Scientist: The target is the small, regulatory subunit of acetolactate synthase 2, and the binder is a 78-residue minibinder.

Target sequence: MKTKQYNFMIKAYYRLGVLERMLRVIRHRGGYIHQMQMAESGAETLELSLTLSTERPPELLQAQLNKLVDVITTEIAPK

Starting binder: SLLGRRLRPVVTAEVVPRESEEDLEEEERSIEEALESAEAEGASPLFIRHFFTAVRYLLRPLEGTGPVIRVSFRLEPQ

Predicted complex (target, then binder):
Amino acid sequence: MKTKQYNFMIKAYYRLGVLERMLRVIRHRGGYIHQMQMAESGAETLELSLTLSTERPPELLQAQLNKLVDVITTEIAPK
Amino acid sequence: SLLGRRLRPVVTAEVVPRESEEDLEEEERSIEEALESAEAEGASPLFIRHFFTAVRYLLRPLEGTGPVIRVSFRLEPQ
Repeated sequence: MKTKQYNFMIKAYYRLGVLERMLRVIRHRGGYIHQMQMAESGAETLELSLTLSTERPPELLQAQLNKLVDVITTEIAPK
Repeated sequence: SLLGRRLRPVVTAEVVPRESEEDLEEEERSIEEALESAEAEGASPLFIRHFFTAVRYLLRPLEGTGPVIRVSFRLEPQ
């Protein structure tokens, strides 16, 4: 069985709880995180880079992430 | 940063297979070492708290017989 991996790049406002909410959405929507990288991006924003696998269309996960408060953008690239 | 460059703190958590009980000890050590490095390099308390929260959330579904996490910290040029 082949599982596709994707690189998600998420930019978000730097608010307490934003990372936990993003990770919760990913897990509940069938994402499996292999690697997570977090970096400050200016005074009020952070960048989160994720390598994740999922059996569902990744665009559905992207749409759910974009609905979260404090999420600015979500970009997807195949790995 | 010490070099006069603009450097940003970056933390990475990687989910890896658990092959022994020593991997659990190394997970805890990697988290502690990343924390110490971030503090020594002047990462903000908010950055540190966000990262710890995310790591703990990531760990919860992996507890038991599941994989472990390796955490590292670095400064990155912008």

Where do they meet?

Colleague: The binder's first strand pairs with the target strand running from H34 to E40, while its second helix lies against the target's Y14 loop and the helix carrying L19, L23 and R27. All structures and binding changes here are computed predictions, with no measurement to confirm them.

Scientist: What do R49S and L58F do together in the binder's second helix?

Colleague: They are predicted to stabilize the complex. Position 49 nearly loses the target's L16, but F58 reaches M36 as well as the I33 that leucine touched. Broader hydrophobic packing may help, though neither change is tested alone. This design becomes the running best.

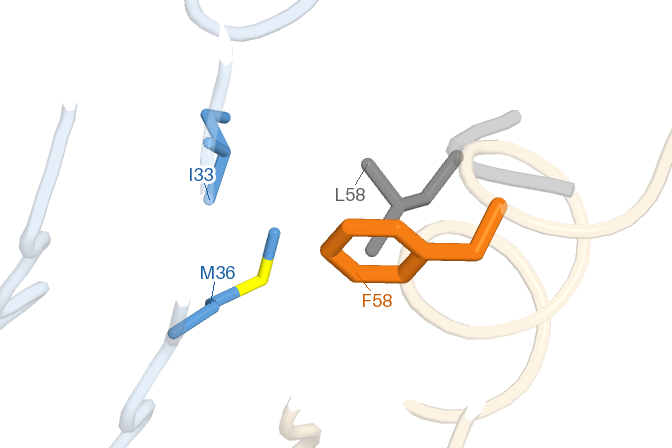
L58F beside the target's I33 and M36, with the old side chain gray, the new one orange and target residues blue. Throughout, dashed lines are the polar contacts of just the one model drawn; only those that persist from model to model count as bonds in the text.

Scientist: And P9R with V11L, in the first strand?

Colleague: Predicted stability is about the same. Both positions keep their backbone hydrogen bonds. R9 adds a salt bridge to the target's E40, while L11 loses valine's packing against M38, so gain and loss may cancel. Neither is kept.

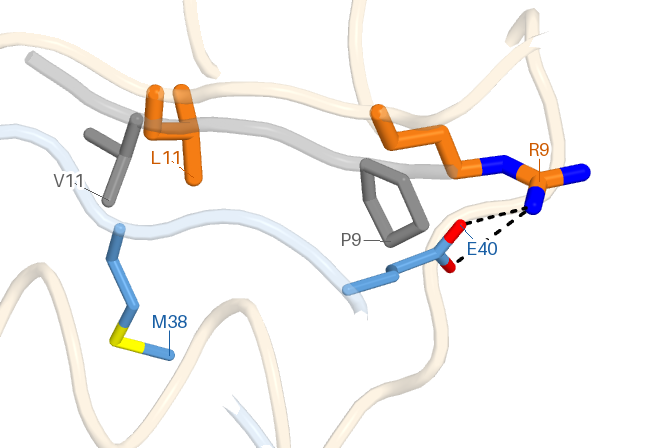
P9R and V11L with the target's M38 and E40.

Scientist: What about L46Y, early in the second helix?

Colleague: It is predicted to destabilize the complex. Leucine rests against the target's Y14 and L16, whereas tyrosine only grazes Y14, and the binder's H50 loses its hydrogen bond to the target's R15 backbone. The bulky ring may fit this loop poorly, and leucine stays.

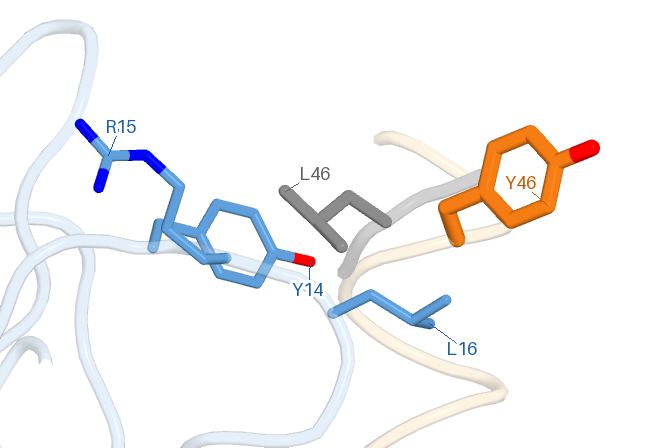
L46Y with the target's Y14, R15 and L16.

Scientist: Suppose S44Y, in the preceding loop, comes with L46P and F47L.

Colleague: The prediction is a strongly destabilized complex. Neither Y44 nor P46 holds a steady contact. L47 touches the target's Y14 and M38, but loses phenylalanine's packing on E40 and the backbone hydrogen bond to Y14. The helix's hold on this loop probably loosens, and all three are dropped.

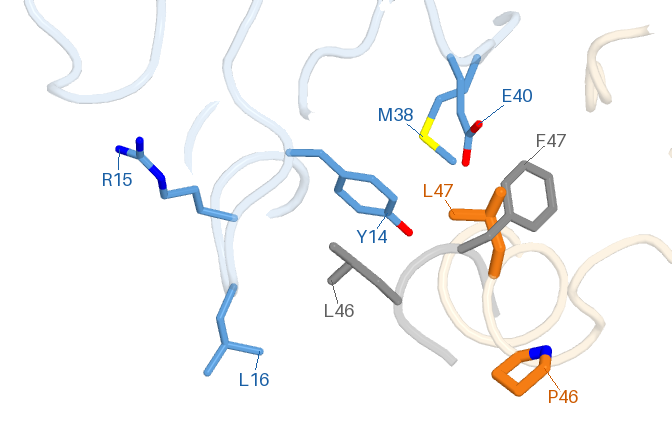
F47L and L46P with the target's Y14, R15, L16, M38 and E40.

Scientist: How about A13R in the strand, with L46F and F58Q in the helix?

Colleague: That design is also predicted to destabilize the complex greatly. R13 keeps the backbone bond to the target's M36 and adds packing there, but F46 loses L16, and polar Q58 leaves I33 and M36. Lost hydrophobic contact is a plausible cause, though the three effects cannot be separated. None is kept.

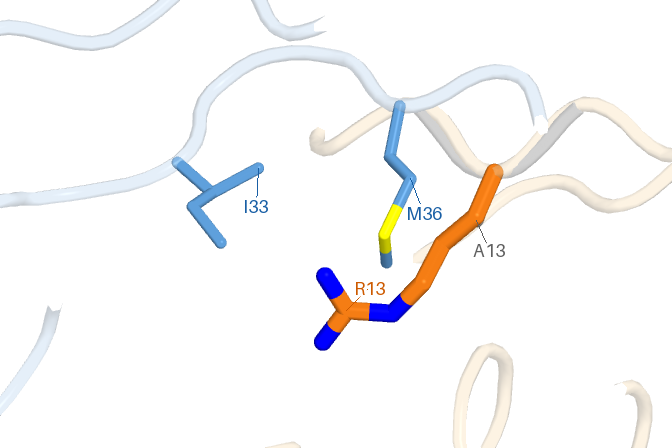
A13R with the target's I33 and M36.

Scientist: And Y57I, farther along the helix?

Colleague: Destabilization is predicted. Tyrosine lies across the target's L23, R27 and I33, while isoleucine retains only the backbone hydrogen bond to R27. The shorter, branched side chain apparently cannot cover that surface, so tyrosine remains.

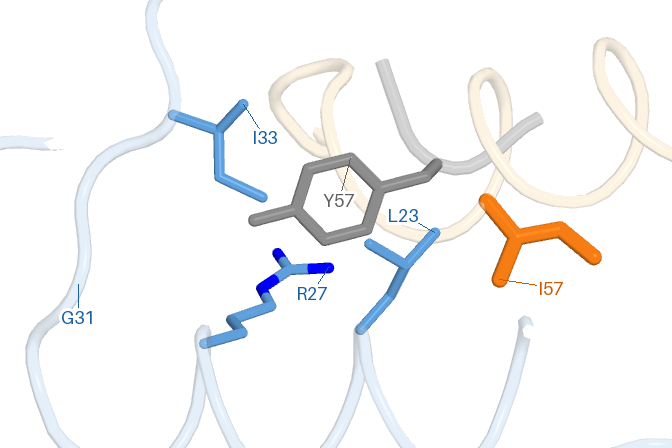
Y57I with the target's L23, R27, G31 and I33.

Scientist: What happens with T12V in the strand and H50L in the helix?

Colleague: They leave predicted stability essentially unchanged. V12 adds the target's Q37 to threonine's contact with Q35. L50 keeps Y14 and V18, but gives up L19, M38 and histidine's hydrogen bond to the R15 backbone. The effects may offset each other, and the running best stands.

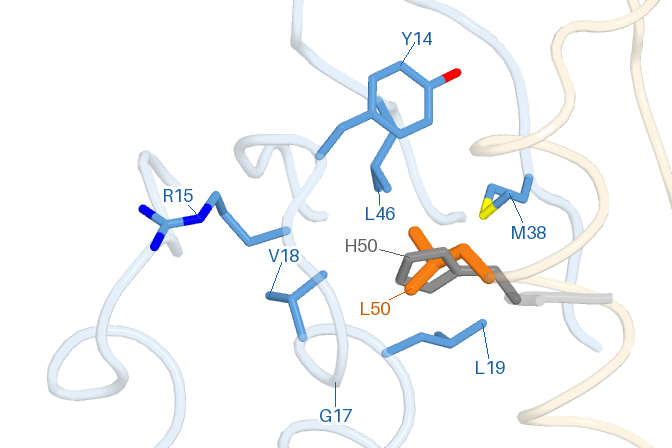
H50L with target residues including Y14, R15, V18, L19 and M38.

Scientist: What of V10K, L46Y and F58V together?

Colleague: These are predicted to destabilize the complex. K10 keeps valine's contacts and adds a hydrogen bond to the target's Q37. Y46 again hardly reaches Y14, and V58 trades I33 and M36 for L23 and R27. L46Y is unfavorable alone, so it may explain some of the loss. The set is discarded.

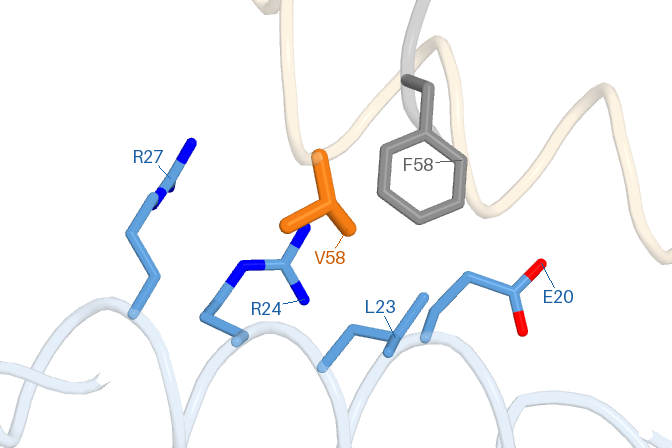
F58V, with the old binder laid onto the new pose, beside the target's E20, L23, R24 and R27.

Scientist: And P9N with F58L and P61V?

Colleague: This combination is predicted to stabilize the complex. N9 keeps the backbone pairing with the target's E40 and adds another hydrogen bond to it. L58 touches L23 and M36 in place of I33 and M36, and V61 rests on R27, where proline had no steady contact. Either new contact at 9 or 61 could help. This becomes the running best, with the starting leucine back at 58.

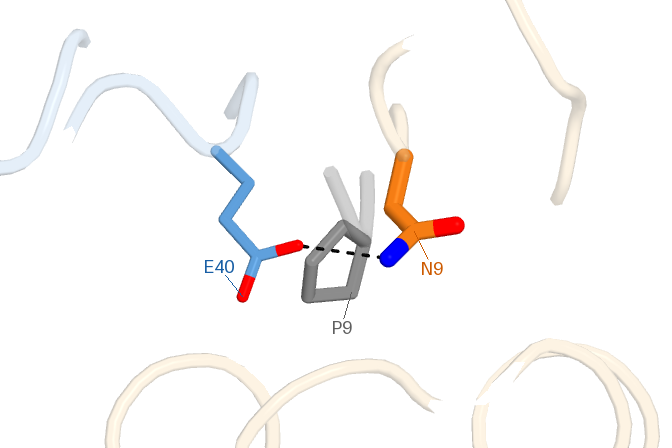
P9N with the target's E40.

Scientist: Does E14D, in the strand, alter anything?

Colleague: It is predicted to be roughly neutral. Glutamate only brushes the target's H34 and Q35, while the shorter aspartate hydrogen-bonds to Q35. That bond may be worth little against competing water. Glutamate stays.

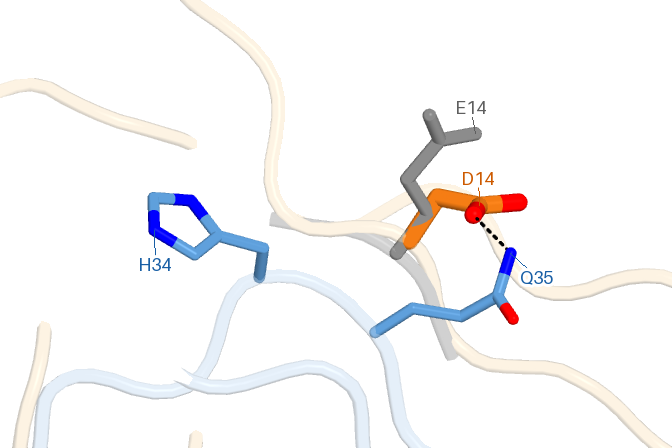
E14D with the target's H34 and Q35.

Scientist: What about V10P?

Colleague: A large destabilization is predicted. Valine sits against the target's Q37 and A39, which proline scarcely touches, and the binder's neighboring N9 loses its hydrogen bonds to E40. Proline's constrained backbone probably disrupts strand pairing here, so valine is retained.

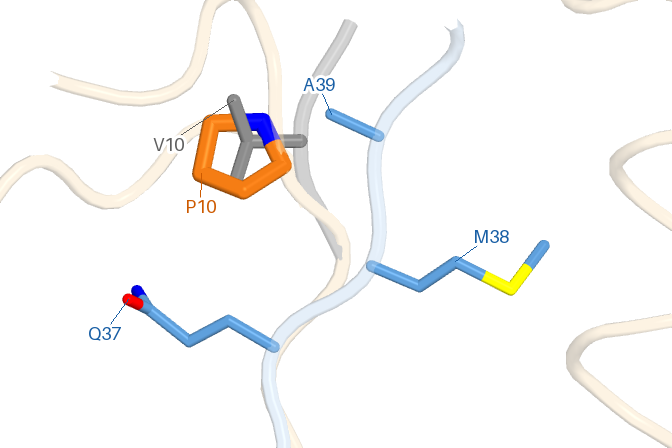
V10P with the target's Q37, M38 and A39.

Scientist: And L58P with R60G, in the helix?

Colleague: The pair is predicted to destabilize the complex sharply. P58 keeps the target's L23 but exchanges M36 for R24 and R27, while G60 loses arginine's salt bridge to E20. Proline and glycine both tend to weaken helices, which may explain the shifted contacts. Neither carries forward.

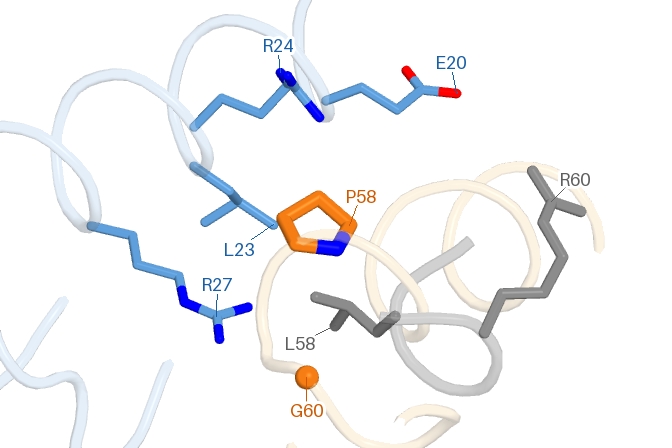
L58P and R60G, with the old binder laid onto the new pose, beside the target's E20, L23, R24 and R27.

Scientist: How does L46Q fare?

Colleague: Predicted stability hardly moves. In the running best, leucine packs against the target's Y14, and glutamine does likewise. A flexible polar side chain of similar size seems acceptable where tyrosine is not, but leucine stays.

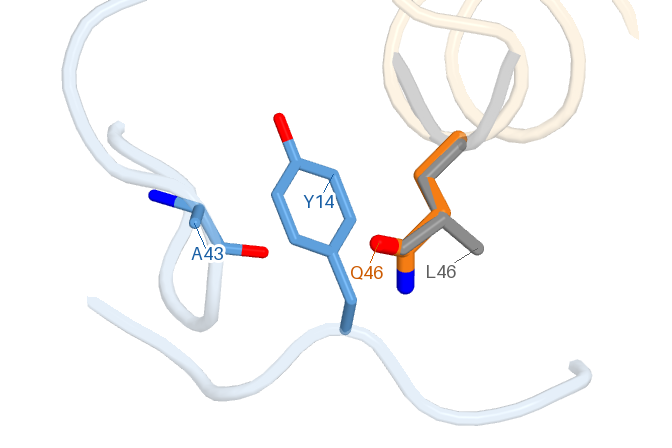
L46Q with the target's Y14 and A43.

Scientist: And S44E, in the loop before that helix?

Colleague: It is predicted to destabilize the complex. Serine hydrogen-bonds to the target's E40 through both side chain and backbone, whereas glutamate makes almost no contact. Losing a donor and bringing two negative charges together likely both count against it. Serine is kept.

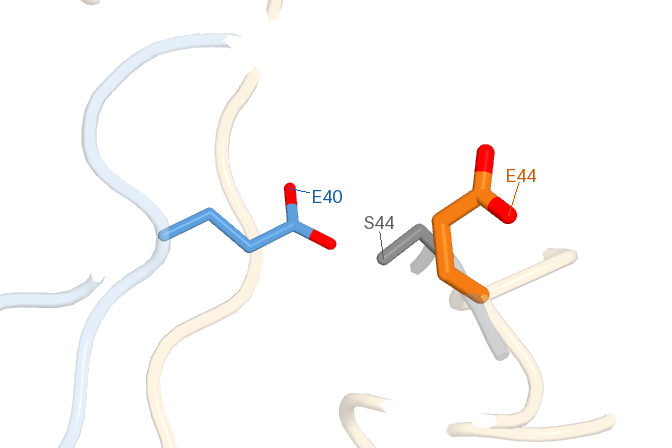
S44E with the target's E40.

Scientist: What does V11F do in the strand?

Colleague: The prediction is that it stabilizes the complex. Both valine and phenylalanine pair with the backbone of the target's M38 and pack against that residue, so the contacts alone do not explain the gain. The ring may fill the hydrophobic space more fully. It joins the running best.

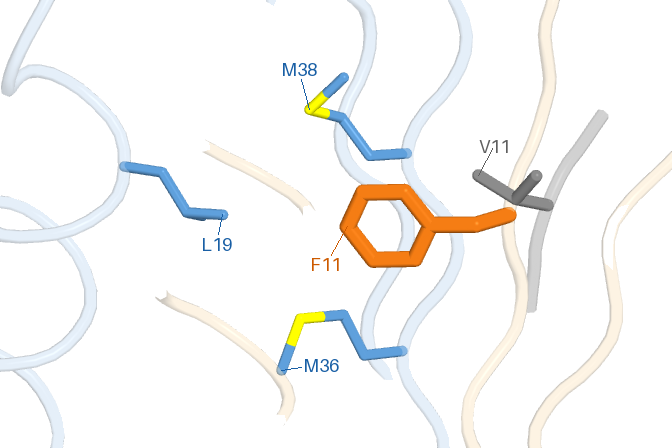
V11F with the target's L19, M36 and M38.

Scientist: And A13D and Y57W, with Q78E at the binder's C terminus?

Colleague: They are predicted to destabilize the complex severely, though the pose is too uncertain to describe new contacts. Beforehand, A13 pairs with the target's M36, Y57 lies on L23 and R27, and Q78 hydrogen-bonds to the G42 backbone. A charge beside hydrophobic M36 could be costly, but no single change can be blamed. None is kept.

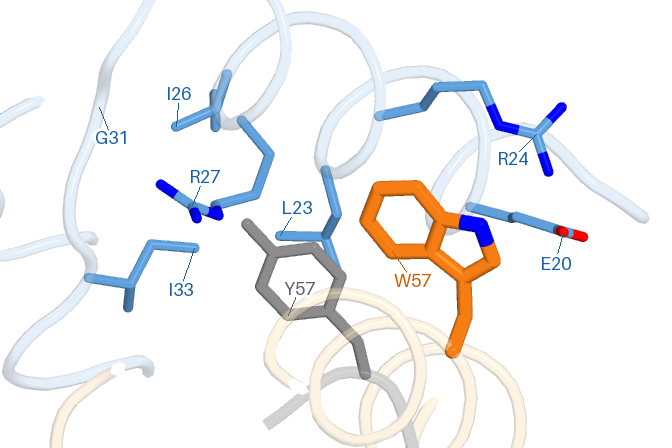
Y57W with target residues including L23, I26, R27 and I33.

Scientist: Which design is best overall?

Colleague: The one carrying P9N, V11F, R49S and P61V. Its complex is predicted to be far more stable than the starting one, with a confidently modelled interface.

Final binder: SLLGRRLRNVFTAEVVPRESEEDLEEEERSIEEALESAEAEGASPLFISHFFTAVRYLLRVLEGTGPVIRVSFRLEPQ

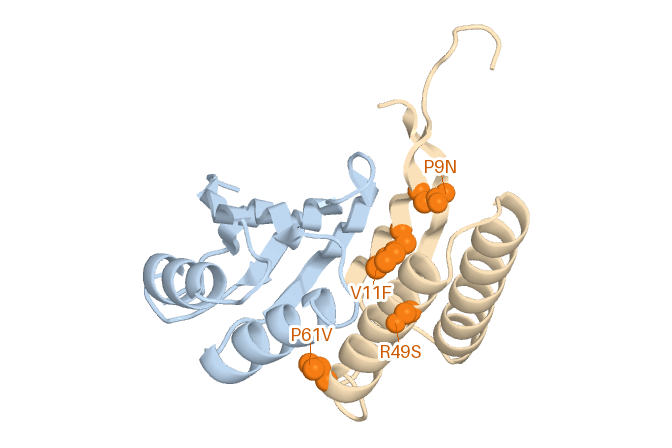
The whole final complex, with the target pale blue, the binder pale orange and side chains that differ from the start as orange spheres.

Scientist: So what does this target want from a binder?

Colleague: The predictions favor a strand whose positions 9, 11, 13 and 15 pair with the target's E40, M38, M36 and H34 backbones. They favor valine at binder position 10, phenylalanine at 11, and a small hydrogen-bond donor at 44 facing the target's E40. Asparagine at 9 and valine at 61 look useful, though they are only tested as part of a group.

Along the binder's helix, the favored designs have leucine or glutamine at 46, F47 and H50 by the target's Y14 loop, tyrosine at 57 across the target's L23 and R27, and leucine or phenylalanine at 58 against its M36. The predictions argue against proline at binder position 10, glutamate at 44, tyrosine at 46 and isoleucine at 57. Less certainly, they disfavor charges at 13 and proline or glycine within the contacting helix.